User: What is the target, and where does the binder sit on it?

Expert: It is a thioesterase family protein from an Anaerolineae bacterium. The site is an exposed strand edge, flanked by nonpolar side chains, a helix and several loops.

User: I have a 63-residue minibinder to start from.

The target sequence is: MSRVKLEEQPTYEFSHTVTVRVTDLNYGNHLANDAVVGLISEARVHLLRTLGLSELNLGDGQTGIILGDLVVNFKAEGFLFDVLHIDCHIGDISRKSFRIFYRLSKDAQLVALAETGIITFNYADRQTVSIPNTFLQALNNYQNS

The starting binder is: MRRFTIEAEVYPDEDSNDYTLVIRFRGFVPQFQDDAMRALLRAFRNAPTDDRALRLTVTRRDR

Modelled complex:
Amino acid sequence: MSRVKLEEQPTYEFSHTVTVRVTDLNYGNHLANDAVVGLISEARVHLLRTLGLSELNLGDGQTGIILGDLVVNFKAEGFLFDVLHIDCHIGDISRKSFRIFYRLSKDAQLVALAETGIITFNYADRQTVSIPNTFLQALNNYQNS
Amino acid sequence: MRRFTIEAEVYPDEDSNDYTLVIRFRGFVPQFQDDAMRALLRAFRNAPTDDRALRLTVTRRDR
Repeated sequence: MSRVKLEEQPTYEFSHTVTVRVTDLNYGNHLANDAVVGLISEARVHLLRTLGLSELNLGDGQTGIILGDLVVNFKAEGFLFDVLHIDCHIGDISRKSFRIFYRLSKDAQLVALAETGIITFNYADRQTVSIPNTFLQALNNYQNS
Repeated sequence: MRRFTIEAEVYPDEDSNDYTLVIRFRGFVPQFQDDAMRALLRAFRNAPTDDRALRLTVTRRDR
């Protein structure tokens, strides 16, 4: 498997803030890797909510999302009560997929970079489908307002 | 018989103390994707303890 290098994006149009909780720590008292993946998922839910959408409904009542891949590059340790800023960008938009780019930071220190490959999916039909126009319109309106 | 596969890998970066987790999903339906990811993440809760990559594969056979 080829090694993946993640880079910061030029812009992040979404922002979410969380405080590291005791249940996010591993027994070494650092922010655990699985907790970071959970925080990425939370940020994604908030990103969609900002667009008036959800993971199960991209605005057409029929189309949700599934993951194709997840990549996290861990750069610095997180600690209890750290205030993490989770910045997100939506890019690499294709007919049935897009990527979300994540930047986790504290006090201007980079903690992690991540990407999720998102595939648009009809849960009732169990099929990948085209990104619905309702999603594209919501995203375009948000990015241009 | 259909196969549903998750592949996961954790490896240290070449130029730093950073490390990278990669998860790729093949053929999964949403329900099993979540359960399988939770199982894999328990194996990767902490930073790698050496410079070797850890690779895990989960395969579910569909009838």

How do they fit together?

Expert: Every structure and binding verdict here is predicted rather than measured. The binder's second strand pairs with the target's strand edge from Gly68 to Phe74. Its helix and the following loop run from the target's Ile66 and Leu67 across to Asn33 and Asp34. Each mutant is built on, and compared with, the best design so far, the incumbent.

User: Would the Y11E, R45I mutant be a stronger or a weaker candidate for binding?

Expert: Much weaker, the prediction says, so the start remains the incumbent. Glu11 keeps Tyr11's contacts with the target's Arg3 and Val4. Ile45, however, loses Arg45's salt bridge to target Asp34 and its backbone hydrogen bond with Asn33, and neighbouring hydrogen bonds go too. That loop is the likelier culprit, even though binder Arg42 picks up a bridge to Asp34.

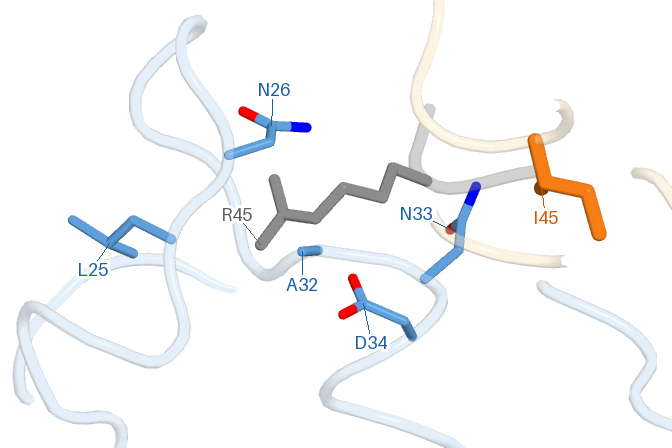
R45I, with the old side chain gray, the new one orange, and target Leu25, Asn26, Ala32, Asn33 and Asp34 blue. Each close-up shows one of several predicted models, with close polar atoms joined by dashes; the description keeps to bonds found in a majority of the models.

User: What does V29D do to binding?

Expert: It strengthens predicted binding, and this mutant becomes the incumbent. Neither valine nor aspartate at this loop position makes a steady target contact in this comparison, so the contacts leave the gain unexplained.

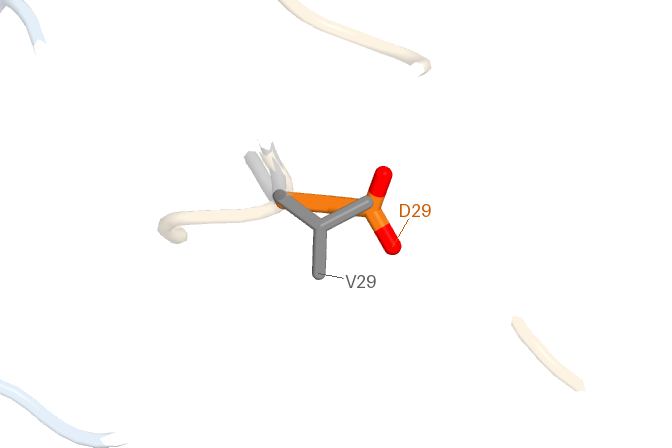
V29D, with no target residue close enough to draw.

User: Is E14K with R24N a neutral change as far as binding goes?

Expert: Yes, neutral in the prediction, and neither swap is kept. Loop position 14 has no lasting contact with either charge. On the second strand, Arg24 rests against target Met1, whereas Asn24 only grazes Gly68 and Asp69, suggesting that the Met1 contact is dispensable.

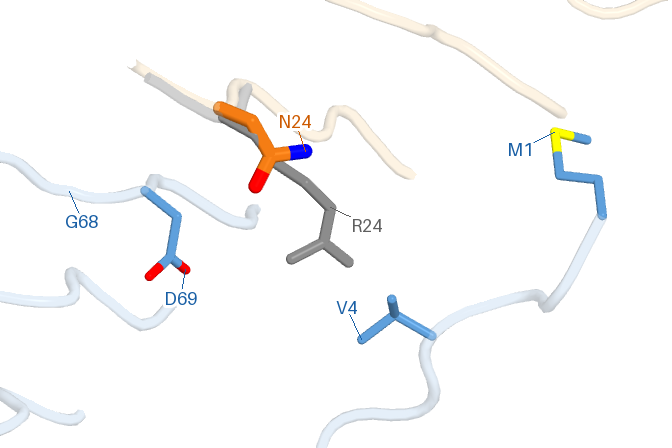
R24N with target Met1, Val4, Gly68 and Asp69.

User: Would R45Y make a stronger or a weaker candidate?

Expert: Weaker, as modelled, so Arg45 stays. Tyrosine lies against the target's Asn26, Ala32 and Asp34 and hydrogen-bonds to the Leu25 backbone. These contacts apparently cannot replace arginine's charge pairing with Asp34 and backbone bond with Asn33.

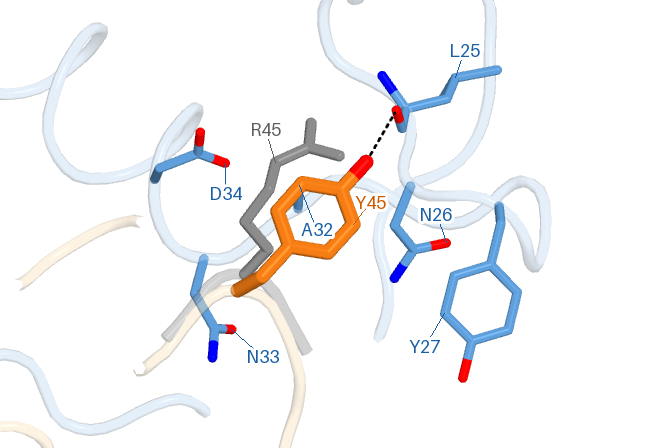
R45Y with target Leu25, Asn26, Ala32, Asn33 and Asp34.

User: What do F28Y and N46Q do together?

Expert: Nothing notable; computed binding holds steady, and the incumbent stands. Like Phe28, Tyr28 reaches from its loop to the target's Ile66, Ile119, Phe121 and Thr128, so either ring seems to suit that largely nonpolar patch. Gln46 loses a hydrogen bond to target Asn26 but still touches it and keeps the backbone bond to Asn33.

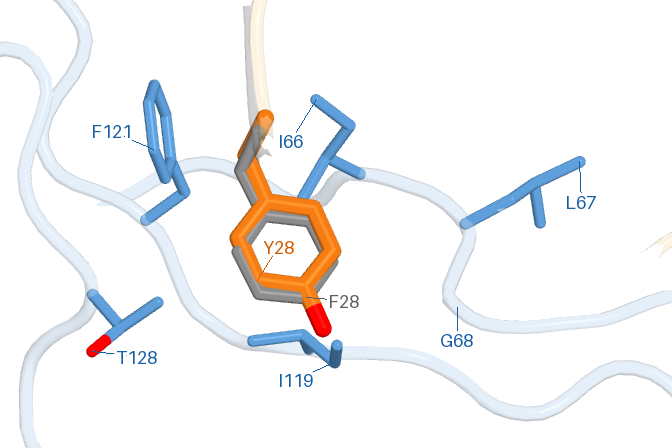
F28Y with target Ile66, Ile119, Phe121 and Thr128.

User: Is the combination of D18N, L41I and N46A neutral?

Expert: No, it is predicted to be highly detrimental and is dropped. Uncharged Asn18 loses the salt bridge to target Lys75, Ala46 gives up hydrogen bonds to target Asn26 and Asn33, and binder Arg45 loses its backbone bond with Asn33. Ile41, in the helix, still meets target Asp34 and Val37. The polar losses may add up, but no single swap can be blamed.

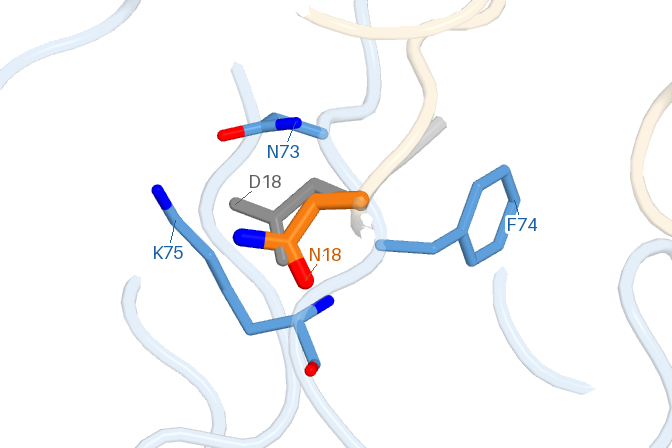
D18N with target Asn73, Phe74 and Lys75.

User: Would the Q33G mutant be stronger or weaker?

Expert: Weaker, by prediction, so Gln33 stays. This helix side chain touches target Leu67 and hydrogen-bonds to its backbone, and glycine does neither. Binder Phe28 also shifts its contacts, and Pro30 leaves target Ile66, so the glutamine may hold this end of the helix in place.

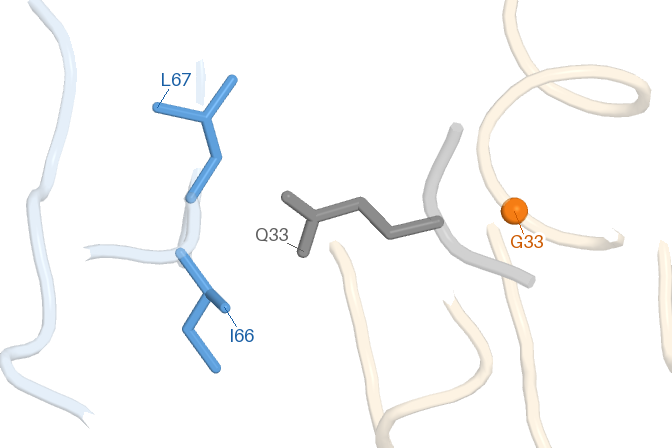
Q33G with target Ile66 and Leu67.

User: What does F25Y do to binding?

Expert: It weakens modelled binding and is not kept. On the second strand, Phe25 lies over the target's Leu67, Gly68 and Asp69. Tyr25 keeps its backbone pairing and contact with Gly68 but loses the other two. The added hydroxyl may be poorly accommodated beside a leucine.

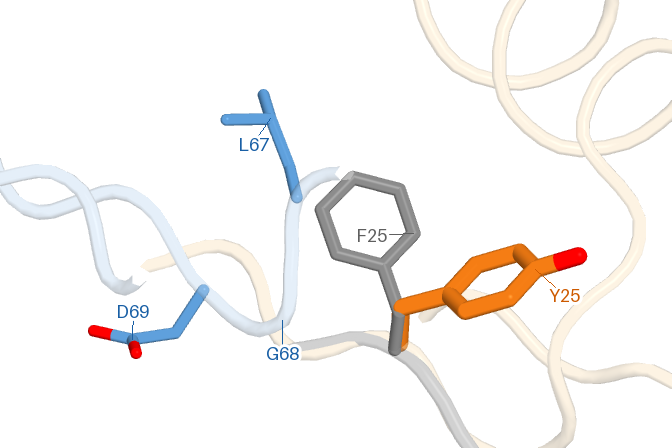
F25Y with target Leu67, Gly68 and Asp69.

User: Is Y11P with F25H a neutral change?

Expert: No, it is expected to be very detrimental, and the incumbent stays. The mutant cannot be placed reliably on the target, so its contacts are unknown. Proline could disrupt the first strand where Tyr11 meets target Arg3 and Val4, and histidine is more polar than phenylalanine beside target Leu67, but both are conjectures.

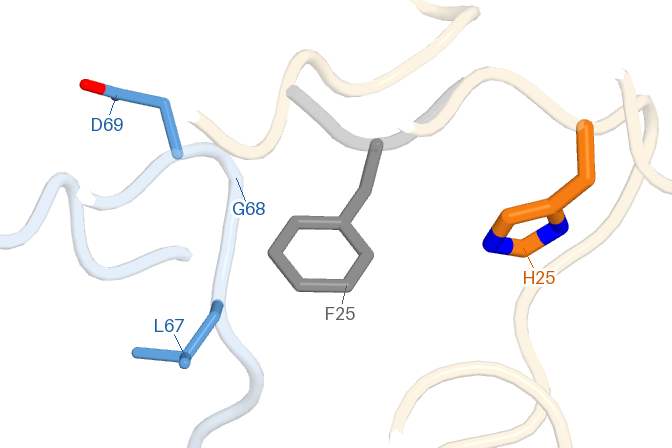
F25H laid onto the earlier design's pose, with target Leu67, Gly68 and Asp69.

User: Would L21M with L41Q be a stronger or a weaker candidate?

Expert: Weaker, it seems from the prediction, so neither is carried forward. Met21 retains the strand's backbone bond with target Val72 and adds contact with Val72 and Phe74. Gln41 loses touch with target Val37. A polar amide probably suits that valine less than leucine does, though the swaps are not separated.

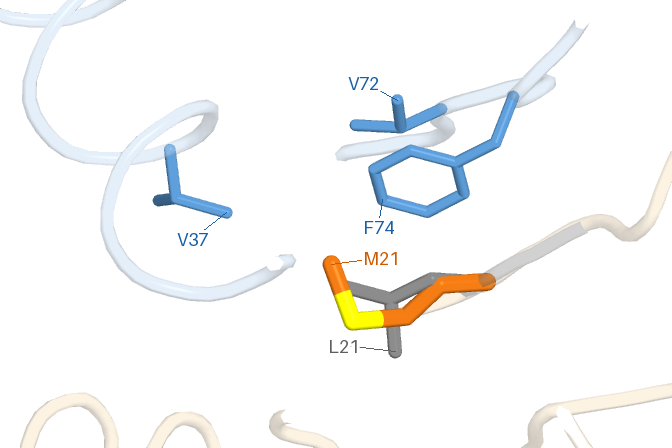
L21M with target Val37, Val72 and Phe74.

User: What do E7G, Y11R and L41S do to binding?

Expert: They weaken predicted binding greatly and are discarded. On the first strand, Gly7 loses contact with target Met1, while Arg11 abandons target Arg3 and Val4 and merely brushes Met1 and Ser2. Ser41 still touches target Asp34 and Val37 but offers less nonpolar surface. Any of these could contribute.

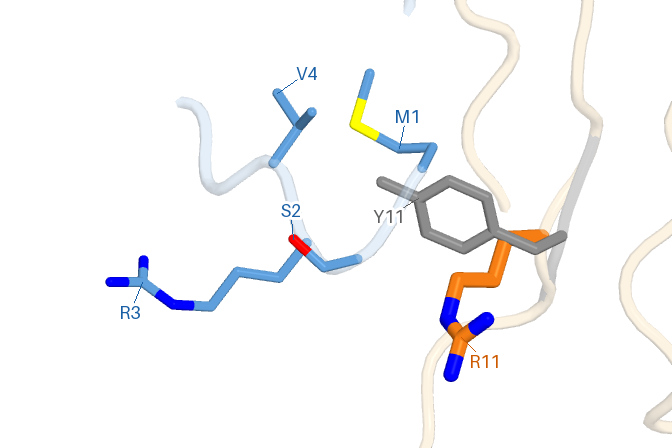
Y11R with target Met1, Ser2, Arg3 and Val4.

User: Is Y19H with L41F neutral for binding?

Expert: No, it is computed to be detrimental, so the incumbent holds. His19 keeps Tyr19's hydrogen bonds and its contact with target Phe74, but no longer nestles against Asn33. Phe41 meets the same target residues as leucine. The smaller ring at 19 or the altered shape at 41 may fit less well, but the contacts hardly settle it.

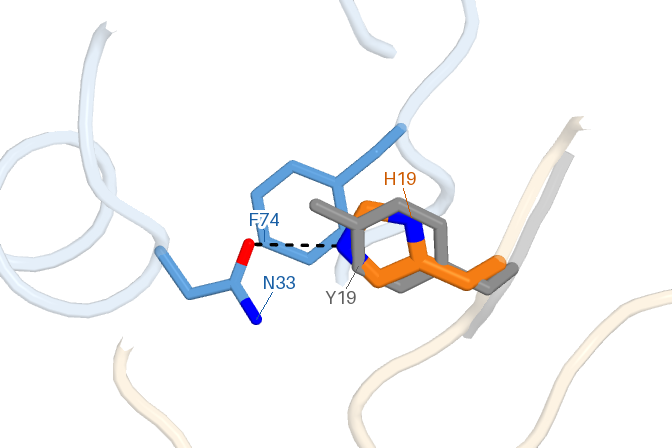
Y19H with target Asn33 and Phe74.

User: Would the I23L, D34R mutant be stronger or weaker?

Expert: Stronger, as predicted, and it becomes the incumbent. Leu23, on the second strand, keeps isoleucine's backbone pairing and side-chain contact with target Leu70. The binder's helix position 34 has no steady target partner before or after. Subtler packing or the charge reversal might help, but the contacts show no cause.

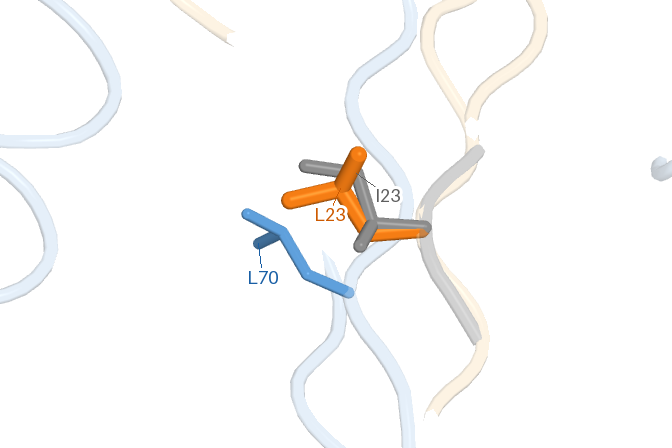
I23L with target Leu70.

User: What do Y11I, D18E and P30L do to binding?

Expert: Nothing notable; predicted binding holds steady, and the mutant is set aside. Ile11 loses the target's Arg3 and Val4. At the start of the helix, Leu30 keeps target Tyr123 but loses Ile66 and Phe121. Glu18 preserves the salt bridge to target Lys75. Either the lost contacts matter little or the swaps offset each other.

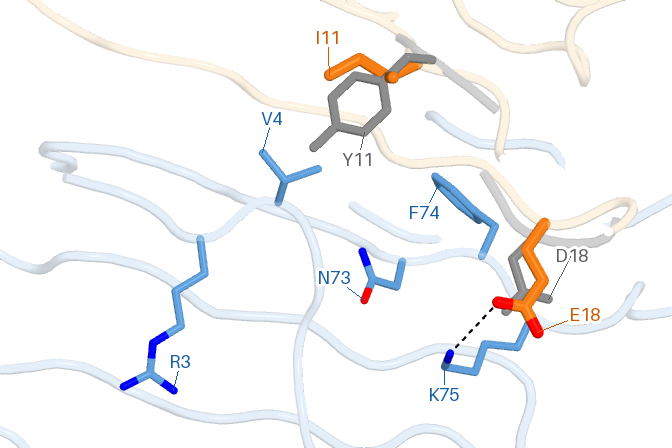
D18E and Y11I with target Arg3, Val4, Asn73, Phe74 and Lys75.

User: Are L21A, Q33E and R45L neutral together?

Expert: No, they are strongly detrimental in the prediction, and none is kept. Ala21 still pairs with the backbone of target Val72. Glu33 loses target Ile66 and Leu67, perhaps because a carboxylate cannot donate a hydrogen bond as glutamine's amide can. Leu45 cannot form the salt bridge to target Asp34. Both losses echo the single swaps at those positions.

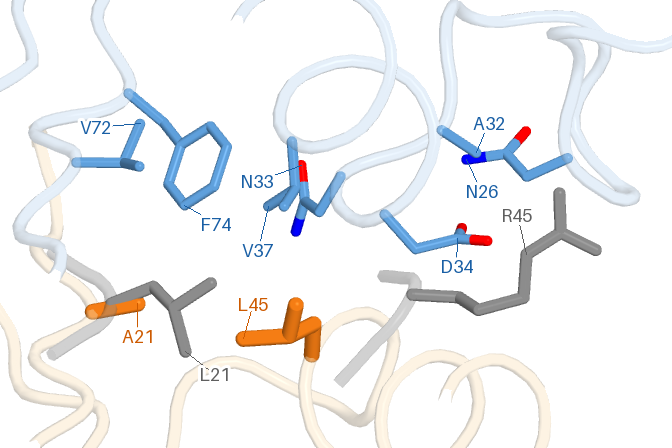
R45L and L21A with target Asn33, Asp34, Val37, Val72 and Phe74.

User: Would A8G, D18E and F25I give a stronger or a weaker candidate?

Expert: Stronger, the modelling suggests, and all three enter the incumbent. Position 8, on the first strand, makes no steady target contact either way, and Glu18 keeps the bridge to target Lys75. Ile25 holds on to target Leu67 and Gly68, backbone bond included, while letting go of Asp69. Isoleucine is nonpolar and favors strands, which may help, but the credit belongs to the trio.

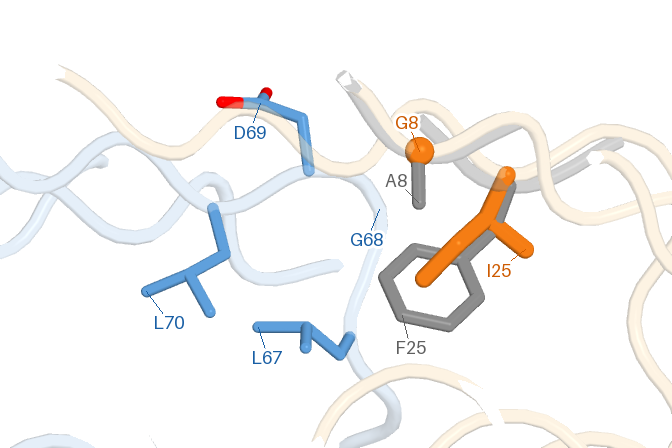
F25I and A8G with target Leu67, Gly68, Asp69 and Leu70.

User: What does A47P do to binding?

Expert: Nothing notable is predicted, so Ala47 stays. This loop residue only skims target Asn33, and proline adds a similarly faint touch on Asn26. Elsewhere, binder Pro12 loses its backbone bond to target Arg3 at no evident cost.

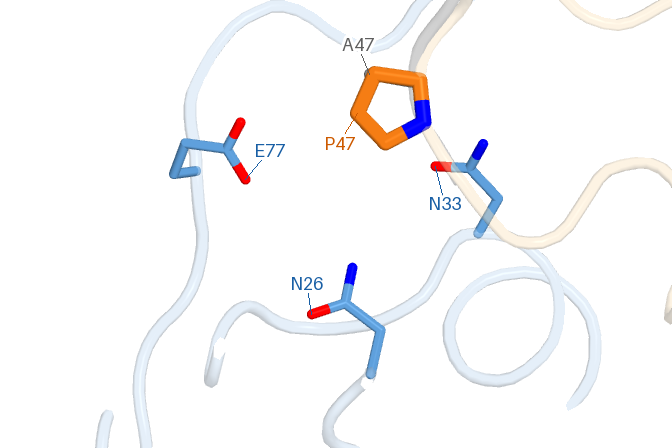
A47P with target Asn26, Asn33 and Glu77.

User: Is F44L a neutral change?

Expert: Yes, neutral as computed, and Phe44 stays. This helix position bonds to target Asn33 through its backbone, which probably explains why leucine serves too. Binder Ile25 loses its backbone bond with target Gly68, while Leu21 and Arg45 gain contacts with target Phe74 and Ala32, respectively.

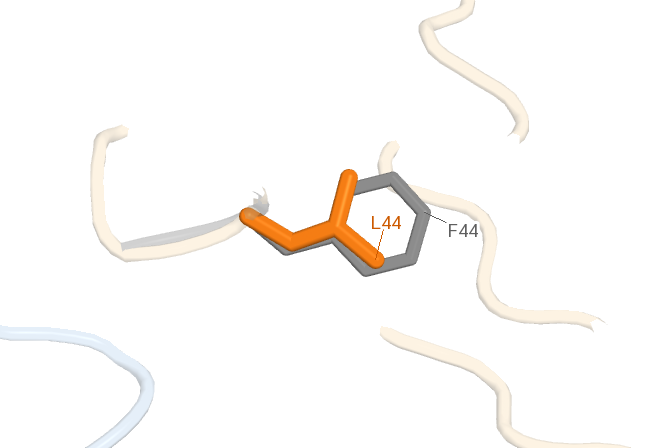
F44L, with no target residue near enough to draw.

User: Would the N46D mutant be stronger or weaker?

Expert: Neither; it seems equivalent in the prediction, so the incumbent stands. Aspartate is close to asparagine in shape and keeps both the hydrogen bond to target Asn26 and the backbone bond to Asn33.

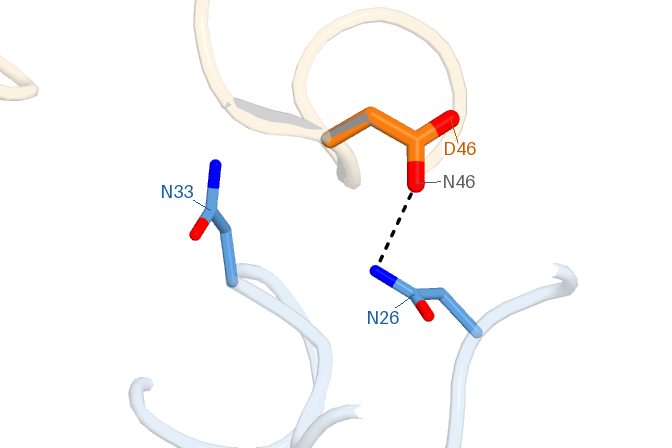
N46D with target Asn26 and Asn33.

User: Which design comes out best overall?

Expert: The one carrying A8G, D18E, I23L, F25I, V29D and D34R. It is predicted to bind far better than the start, with a confidently modelled interface. In this complex its Asp29 forms a salt bridge with target Arg126, which is not a steady contact when that swap first appears.

Its sequence is: MRRFTIEGEVYPDEDSNEYTLVLRIRGFDPQFQRDAMRALLRAFRNAPTDDRALRLTVTRRDR

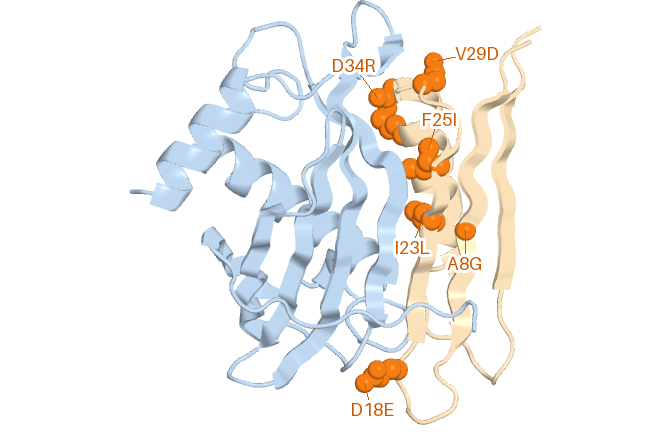
The whole final complex, with the target pale blue, the binder pale orange and the side chains that differ from the start as orange spheres.

User: What does this target want from a binder?

Expert: The predictions favor a strand whose positions 19, 21, 23 and 25 pair with the backbone of target Phe74, Val72, Leu70 and Gly68. The best design has tyrosine at 19, leucines at 21 and 23, and a nonpolar isoleucine at 25. Nearby, an aromatic ring at 28 covers the target's Ile66 and Phe121 patch, and leucine at 41 meets target Val37.

Around that core, they favor matched polar partners: Arg45 for target Asp34, Gln33 for the backbone of target Leu67, an acidic residue at 18 for target Lys75, and Asp29 near target Arg126. Position 46 accepts asparagine or aspartate beside target Asn26.

The clearest things to avoid are giving up Arg45, removing the Gln33 side chain and putting tyrosine at 25. Replacing Leu41 also looks risky, since every mutant that does so has weaker predicted binding, although each carries other swaps as well.